Antibody design against yeast Mdy2

The target is the ubiquitin-like protein Mdy2 of Saccharomyces cerevisiae, and the binder is an antibody Fv.

Target sequence: MAHHHHHHVDDDDKMDNAAVHLTLKKIQAPKFSIEHDFSPSDTILQIKQHLISEEKASHISEIKLLLKGKVLHDNLFLSDLKVTPANSTITVMIKPNP

Starting design: VH: EVQLQQSGAELVKPGASVKLSCKASGYTFTDHDMHWVKQRPGQGLEWIGLIDPKDDITYYNEKFKTRATLTVDKSSSTAYMQLSSLTSEDSAVYYCARGPGNRYYSYLEVWGTGTTVTVSS VL: QIVLTQSPALMAASPGEKVTITCSVSSSISTSYLHWYQQKSETSPKPWIYGASNLVSGVPIRFSGSGSGTSYSLTISSLEAEDAATYYCQQTLDLPLTFGGGTKLEIK

Backbone model:
């Protein structure tokens, strides 16, 4: 519905964007592969937070995410990823604290 | 019994390409990643990359990313590595090695027989 | 990338001696991600020790592994002639997977 001449409201971000469907795949043992829909306005940090909520890791600092072999930094927006049906898998590496 | 049988020795010219095969038997091919490792004569082991046969997703060592291509044929339980733009530095033994399934530890559990590639000058 | 440095590169020892081979890792890793392989002349590497200290099935009990953080070792309590081989450490914490340069163990 109509806007209030506000900027930076969450509703505007969600109204204009389709969900970003990602597969989160850990290749280290023990392996997992899980799917989730994110907002294009989410960042890589939200992927890490989702992994914690799914009990796949304990802390953000343990999680390294890659797309096509490139490390994805926490502040990168998902809308900036070149996700296609053939390229929607994010690699998860878990580095437990020694 | 788990086996990884690799293709025979290759003699190739500089600038050419080679495609090596690794036939897996004795396990469910799609349950384990397949890795490729290079060993030059008298030198150590160097990881090239891996492929997951379940979804064909690949991961490469940056050193090989522009020249190496990993593929699988699920119907024949065979993994392949193609290496292009060969030089004398590519003369080596190349191993395939089966990675982890759902085990806790991520080591290379079974190694293939190795394929010797010789790049003639 | 994580660099593994093995020491010594080459050694010789007599049957019955205790042998220790070291693997230094460029950044601290969990023991679960440090592994050892044995390779004899003209053969493929064989998994030998996994997770720093666990023997692969069939490995003689005279072998042991230990370490934590950045320093790991493989020890043979009483060397036998069949132990002549090259030993490699490997890390599987991060990509690219990397190996140590190897330690060639010879029998005097």
């Amino acid at each position: 519905m109509a806007h209030h001449h506000h900027h930076h409201v969450d509703d505007d971000d969600k109204m204009d964007n389709a969900a970003v469907h990602l597969t989160l795949k850990k290749i280290q043992a023990p392996k997992f592969s899980i799917e989730h829909d994110f907002s294009p306005s989410d960042t890589i940090l939200q992927i890490k937070q989702h992994l914690i909520s799914e009990e796949k890791a304990s802390h953000i600092s343990e999680i390294k995410l890659l797309l096509k072999g490139k490390v994805l930094h926490d502040n990168l927006f998902l809308s900036d990823l070149k996700v296609t049906p053939a390229n929607s898998t994010i690699t998860v590496m878990i580095k437990p604290n020694p | 019994e788990v086996q990884l049988q690799q293709s025979g020795a290759e003699l190739v010219k500089p600038g050419a390409s080679v495609k090596l095969s690794c036939k897996a038997s004795g396990y469910t091919f799609t349950d384990h990643d397949m890795h490729w490792v290079k060993q030059r004569p008298g030198q150590g082991l160097e990881w090239i990359g891996l492929i997951d046969p379940k979804d064909d997703i690949t991961y490469y060592n940056e050193k090989f990313k522009t020249r190496a291509t990993l593929t699988v044929d699920k119907s024949s339980s065979t993994a392949y590595m193609q290496l292009s733009s060969l030089t004398s530095e590519d003369s080596a033994v190349y191993y395939c090695a089966r990675g982890p399934g759902n085990r806790y530890y991520s080591y290379l559990e079974v190694w293939g027989t190795g394929t010797t590639v010789t790049v003639s000058s | 990338q994580i660099v593994l440095t093995q020491s010594p590169a080459l050694m010789a020892a007599s049957p019955g001696e205790k042998v220790t081979i070291t693997c230094s890792v460029s950044s601290s890793i969990s023991t679960s991600y440090l592994h050892w392989y044995q390779q004899k002349s003209e053969t493929s590497p064989k998994p030998w020790i996994y997770g720093a200290s666990n023997l692969v099935s069939g490995v003689p009990i005279r072998f042991s592994g230990s370490g934590s953080g950045t320093s790991y070792s493989l020890t043979i309590s009483s060397l036998e002639a069949e132990d002549a081989a090259t030993y490699y450490c490997q890390q599987t914490l991060d990509l690219p997977l990397t190996f140590g340069g190897g330690t060639k163990l010879e029998i005097k």

The site spans target strand residues K25, T89, T91 and M93, a loop running from I27 to K31, and further loop residues K56, G69 and P96 to P98. Numbering is sequential along each chain and follows no antibody scheme. All structures and outcomes here are computed, so every statement about binding is a prediction from a model.

At the start, heavy-chain D33 forms a salt bridge with target K31, and heavy-chain D52 and D55 do so with target K25. CDR-H3 lies against target A29 and P30, while CDR-L3 reaches target I27, Q28, K64, M93 and K95. Each step mutates the working design, the best so far, and is compared with it.

Step 1. Heavy-chain P100→S replaces a CDR-H3 proline that packs against target A29. The mutation is predicted to be strongly deleterious and is dropped. The model finds no reliable pose for the variant. Serine lacks both the nonpolar ring and the backbone restraint of proline, and either may matter in this setting.

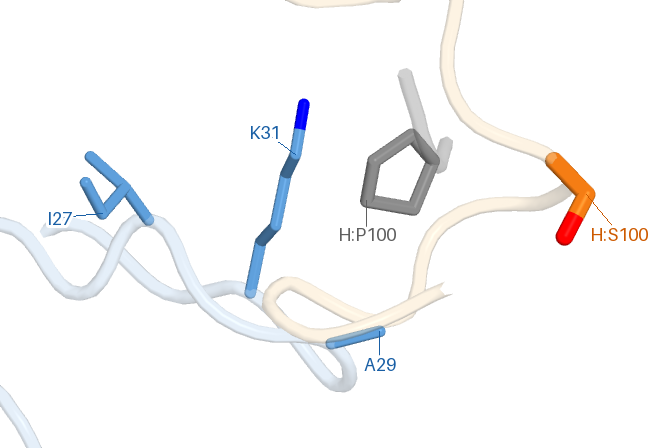
Heavy-chain P100→S overlaid on the earlier pose near target I27, A29 and K31, with the old side chain gray, the new one orange and target residues blue. Dashes in these pictures mark polar contacts in a single prediction; the text goes by what most predictions agree on, which may be fewer bonds.

Step 2. Heavy-chain P100→S is now paired with light-chain L95→F, at a CDR-L3 leucine resting on target I27 and M93. Computed binding goes up sharply, and both mutations enter the working design. S100 makes no stable target contact, while F95 covers I27, Q28 and M93. The pose shifts: heavy-chain I57 gains target I27, heavy-chain Y59 moves from target T91 to M93, and heavy-chain R103 forms a backbone hydrogen bond with target K31. Heavy-chain D52 stops packing against target K25. Given step 1, the broad aromatic ring is the likelier source of the gain, though L95→F is never tested alone.

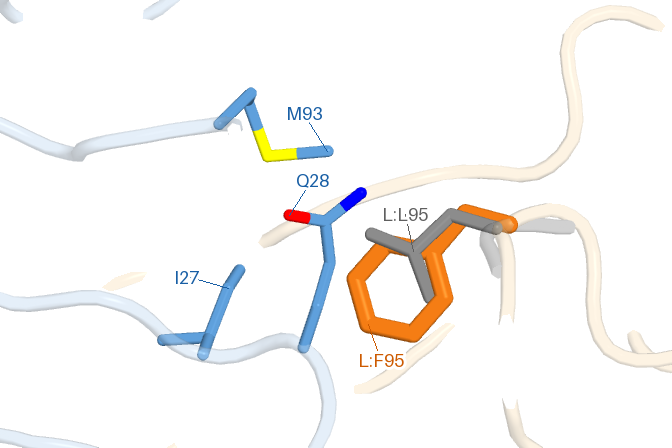
Light-chain L95→F with target I27, Q28 and M93, the old binder overlaid on the new pose.

Step 3. Heavy-chain S106→P alters a CDR-H3 serine that only grazes target A29 and K31. The result is a predicted loss, and serine stays. Proline packs against A29, but heavy-chain R103 loses its hydrogen bonds to the K31 backbone and heavy-chain I57 leaves target I27. The rigid ring probably bends CDR-H3 away from a shape that suits the target loop.

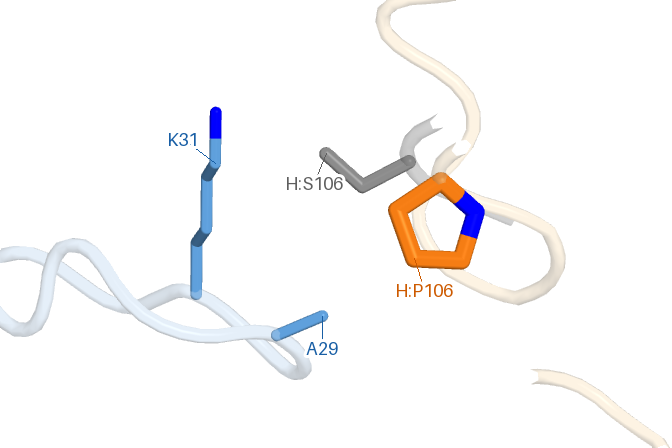
Heavy-chain S106→P beside target A29 and K31.

Step 4. Heavy-chain Y59→R and Y104→L replace a CDR-H2 tyrosine lying on target I27 and M93 and a CDR-H3 tyrosine lying on target P30. The pair is predicted to be very harmful and is discarded. No dependable pose emerges. Arginine would bring charge to a nonpolar patch, and leucine lacks a flat face to stack on proline, but their effects cannot be separated.

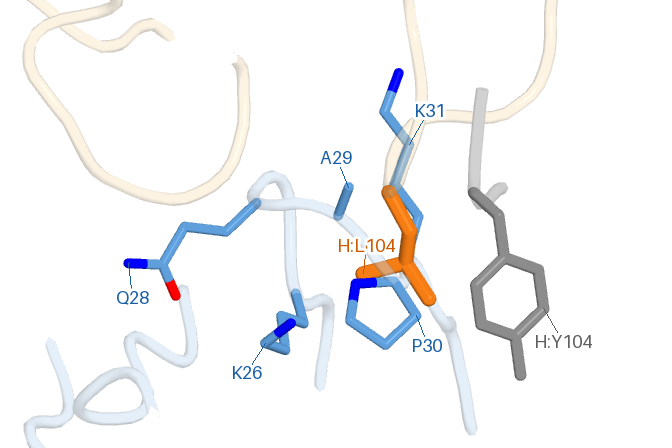
Heavy-chain Y104→L overlaid on the earlier pose, with target K26, Q28, A29, P30 and K31.

Step 5. Heavy-chain D55→N changes a CDR-H2 aspartate that forms a salt bridge with target K25. Computed binding drops steeply, so D55 remains. The variant cannot be placed with confidence. Asparagine keeps the shape but gives up the charge, which may cost attraction to the lysine with nothing gained in return.

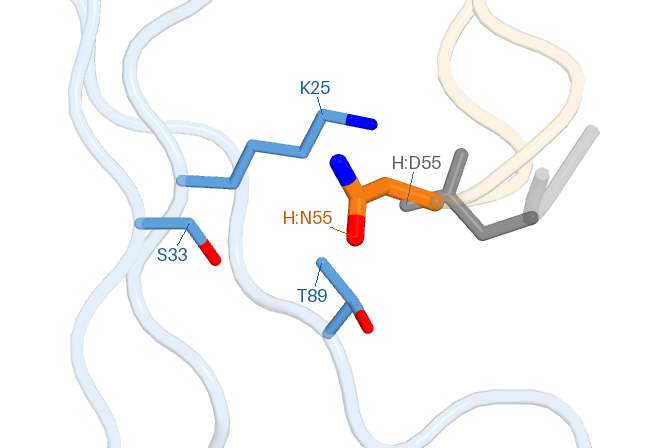
Heavy-chain D55→N overlaid on the earlier pose, with target K25, S33 and T89.

Step 6. Light-chain D94→G removes a CDR-L3 side chain at a position that hydrogen-bonds to target Q28 and packs against target P96. This is predicted to be deleterious and is not kept. Glycine loses the hydrogen bond and only brushes P96. Its flexibility may also loosen the loop that carries light-chain F95.

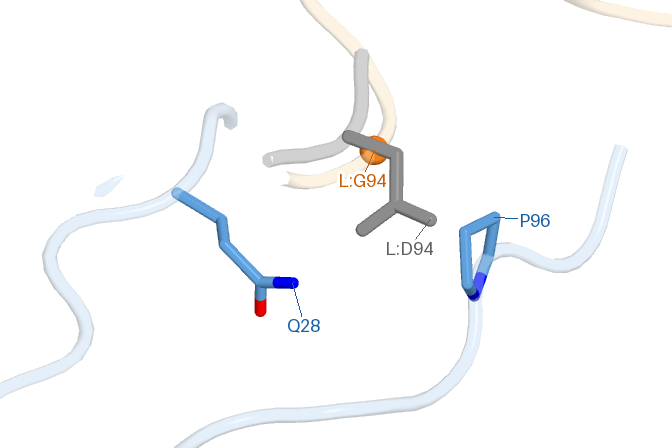
Light-chain D94→G with target Q28 and P96.

Step 7. Heavy-chain N102→D adds a negative charge at a CDR-H3 position with no stable target contact. The mutation is predicted to be beneficial and joins the working design. D102 makes only glancing contact with target K31. Longer-range attraction to this lysine-rich surface is plausible, as is an effect on loop shape, but the contacts do not settle it.

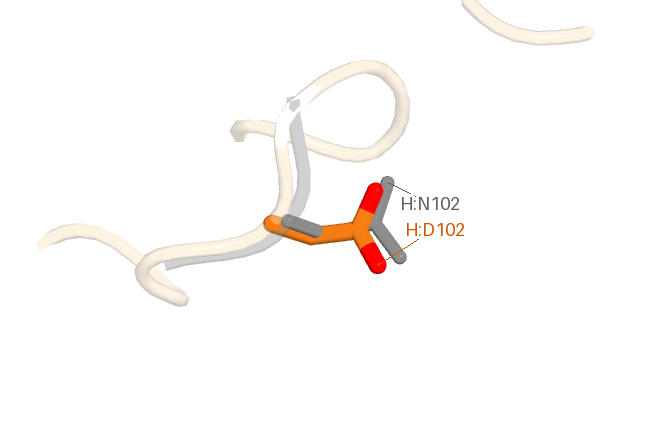
Heavy-chain N102→D, with no target residue close enough to draw.

Step 8. Light-chain F95→T puts a small polar residue in place of the ring covering target I27, Q28 and M93. A large predicted loss follows, and F95 is retained. Threonine reaches only M93, and heavy-chain I57 also loses target I27. The ring appears to hold together a nonpolar cluster involving both antibody chains.

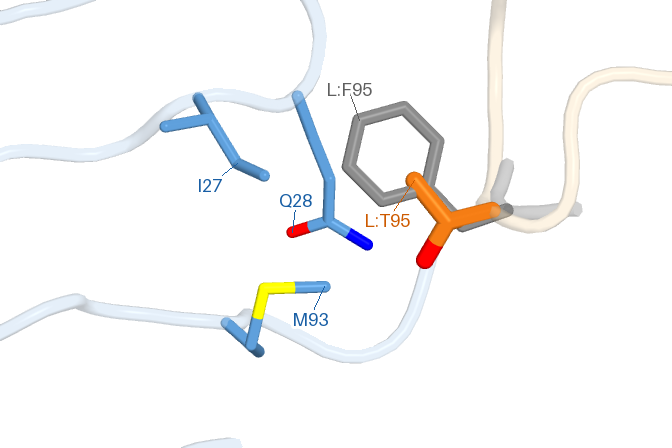
Light-chain F95→T with target I27, Q28 and M93.

Step 9. Light-chain S32→R and T92→S change a CDR-L1 serine with no lasting target contact and a CDR-L3 threonine that grazes target A29. Computed binding goes down, and neither is kept. R32 finds no partner, and S92 still grazes A29. The contacts do not explain the loss, though added positive charge may be unwelcome near a basic site.

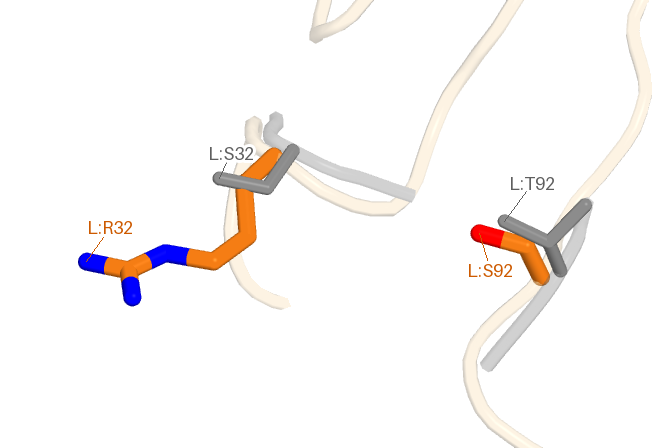
Light-chain T92→S and S32→R, with no target residue close enough to draw.

Step 10. Heavy-chain S106→D places an acid where serine lightly touches target A29 and K31. The mutation is predicted to be neutral and is not adopted. D106 packs against K31 and forms a salt bridge with it, and light-chain Y33 gains contact with target P30. The cost of stripping water from the charges may cancel the benefit of the new bridge.

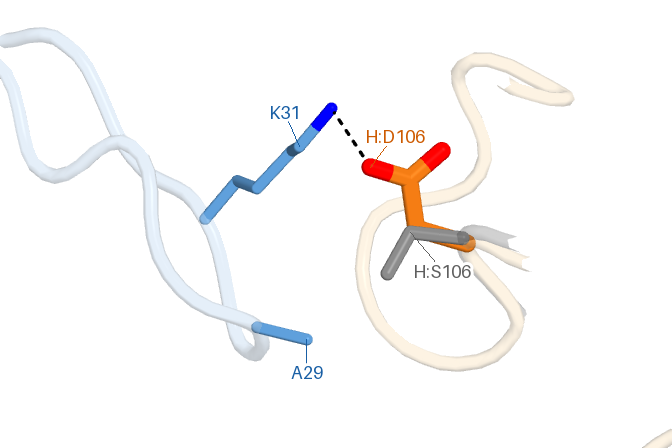
Heavy-chain S106→D beside target A29 and K31.

Step 11. Heavy-chain S106→D is combined with light-chain T92→S, where both original residues skim target A29 and the serine also skims K31. Computed binding is essentially unchanged, as is the working design. D106 again bridges to K31, while S92 has no stable target contact. Comparison with step 10 suggests that T92→S is harmless, making S32→R the likelier cause of the loss in step 9.

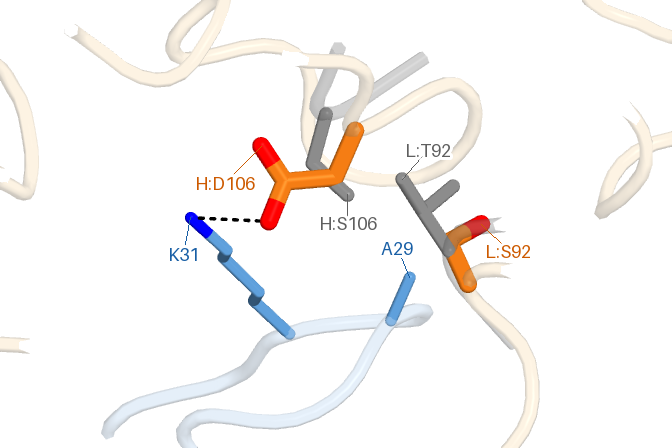
Heavy-chain S106→D and light-chain T92→S, with target A29 and K31.

Step 12. Light-chain F95→R swaps the ring on target I27, Q28 and M93 for a long, charged side chain. It is predicted to be severely deleterious and is set aside. The model yields no trustworthy pose. Together with threonine in step 8, this suggests that the patch needs nonpolar surface as well as size.

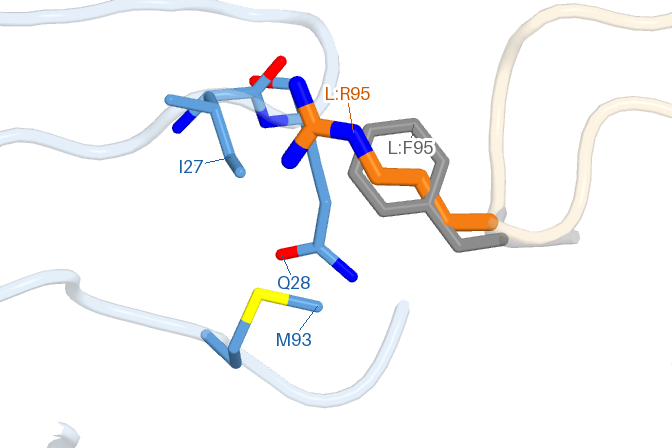
Light-chain F95→R overlaid on the earlier pose, with target I27, Q28 and M93.

Step 13. Heavy-chain T58→I changes a CDR-H2 residue that has no stable target contact. The mutation is predicted to be harmless but offers no gain, so threonine stays. Isoleucine does not engage the target either. Although both its neighbors contact the target, this side chain probably points away.

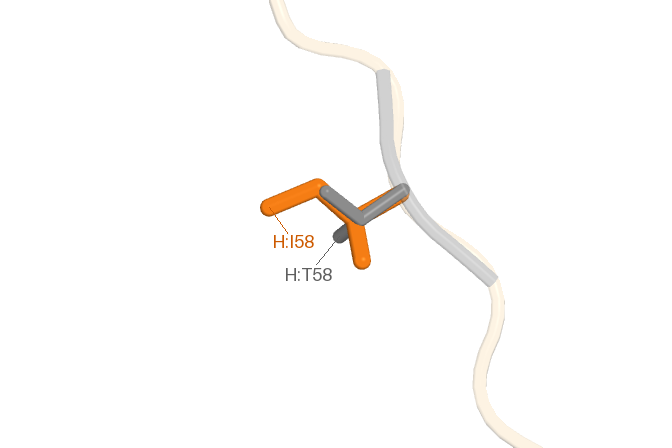
Heavy-chain T58→I, with no target residue close enough to draw.

Step 14. Heavy-chain D55→P replaces the aspartate bridging to target K25 with a rigid, uncharged residue. Computed binding holds about level, and the mutation is not carried forward. P55 packs against target T89. The heavy-chain K54 backbone now hydrogen-bonds to target K25, heavy-chain I57 reaches target T91, and heavy-chain S106 hydrogen-bonds to target K31, while light-chain D94 loses its bond to target Q28. The salt bridge therefore seems replaceable when other contacts compensate, as they apparently do not with asparagine.

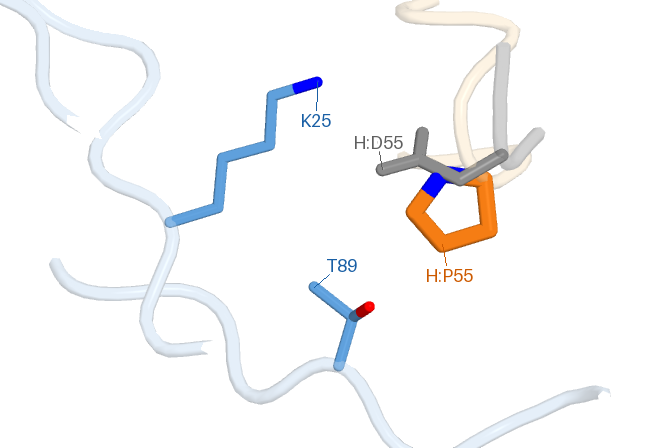
Heavy-chain D55→P with target K25 and T89.

Step 15. Heavy-chain D55→E lengthens the acid paired with target K25, while light-chain F95→T removes the ring from target I27, Q28 and M93. The combination gives a large predicted loss and is rejected. The antibody adopts a different pose, in which neither new residue holds a target contact. F95→T alone is already very costly, so little can be concluded about glutamate.

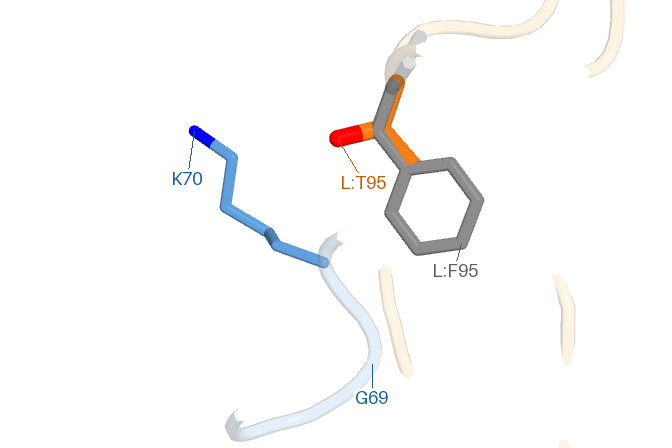
Light-chain F95→T with target G69 and K70, the old binder overlaid on the new pose.

Step 16. Heavy-chain R103→F replaces a CDR-H3 arginine that packs against target P30 and K31, hydrogen-bonds to the K31 backbone, and sits near the like charge of target K56. The mutation is predicted to be harmful, and arginine stays. Phenylalanine keeps the backbone-to-backbone bond and the packing on K31, but loses P30 and the side-chain hydrogen bond. Those contacts seem to outweigh any relief from repulsion by K56.

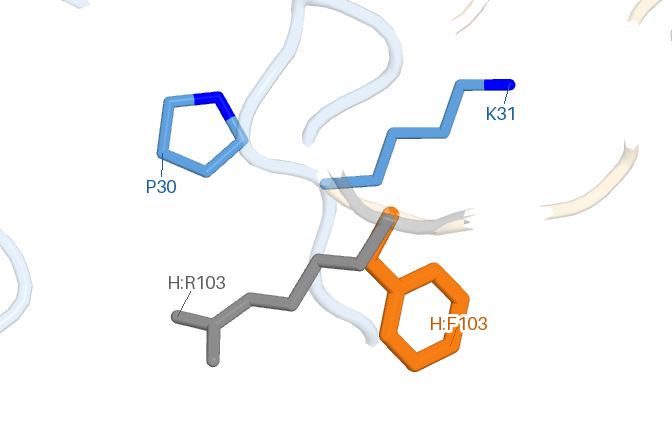
Heavy-chain R103→F with target P30 and K31.

Step 17. Heavy-chain D102→E lengthens the aspartate that grazes target K31. Computed binding falls, leaving D102 in place. Glutamate grazes K31 too, so the contacts give no explanation. Since the charge is unchanged, the advantage of aspartate probably also depends on its short reach or its effect on loop shape.

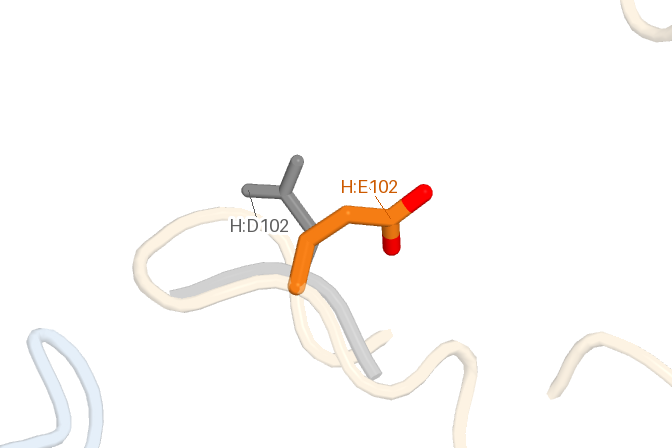
Heavy-chain D102→E, with no target residue close enough to draw.

Step 18. Light-chain L97→Y enlarges a CDR-L3 residue with no stable target contact. This brings a predicted gain and enters the working design. Tyrosine makes no stable target contact either, so the effect is presumably indirect. It may support CDR-L3 or improve packing between the antibody chains.

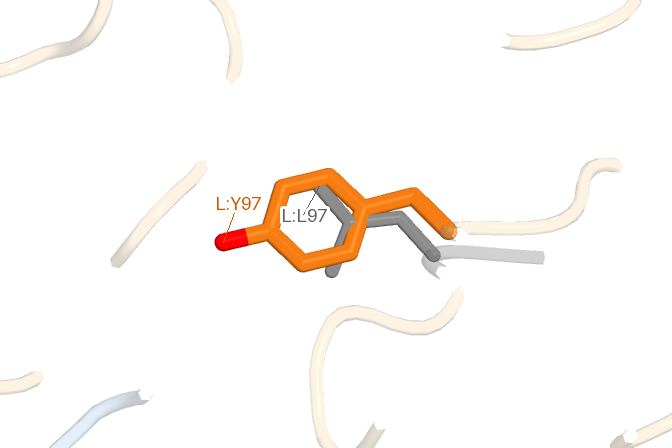
Light-chain L97→Y, with no target residue close enough to draw.

The best design overall carries heavy-chain P100→S and N102→D with light-chain L95→F and L97→Y. Its predicted binding is far better than that of the starting design, and its interface is modelled with confidence.

Final design: VH: EVQLQQSGAELVKPGASVKLSCKASGYTFTDHDMHWVKQRPGQGLEWIGLIDPKDDITYYNEKFKTRATLTVDKSSSTAYMQLSSLTSEDSAVYYCARGSGDRYYSYLEVWGTGTTVTVSS VL: QIVLTQSPALMAASPGEKVTITCSVSSSISTSYLHWYQQKSETSPKPWIYGASNLVSGVPIRFSGSGSGTSYSLTISSLEAEDAATYYCQQTLDFPYTFGGGTKLEIK

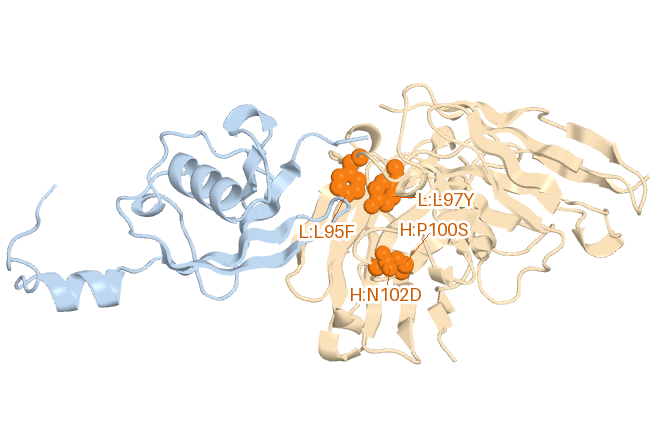
The whole final complex, with the target pale blue, the binder pale orange and side chains that differ from the start as orange spheres.

For this target, the predictions favor a large aromatic at light-chain 95 over target I27, Q28 and M93, flanked by nonpolar packing from heavy-chain I57 and Y59. Along the target's P30 and K31, they favor heavy-chain R103, which both packs and hydrogen-bonds to the backbone. Heavy-chain Y104 also rests on P30, though it and Y59 are only tested together. Light-chain L93 and D94 cover the target's C-terminal prolines, with aspartate preferred to glycine at 94.

Acids meet the target lysines: heavy-chain D33 at K31, and D52 and D55 at K25. Proline can stand in at 55, and a further salt bridge from heavy-chain 106 adds no predicted benefit. Outside the direct contacts, the predictions favor aspartate over asparagine or glutamate at heavy-chain 102, and tyrosine over leucine at light-chain 97.

They disfavor threonine or arginine at light-chain 95, asparagine at heavy-chain 55, phenylalanine at heavy-chain 103, proline at heavy-chain 106 and, less certainly, arginine at light-chain 32. Serine at heavy-chain 100 is supported only alongside light-chain F95.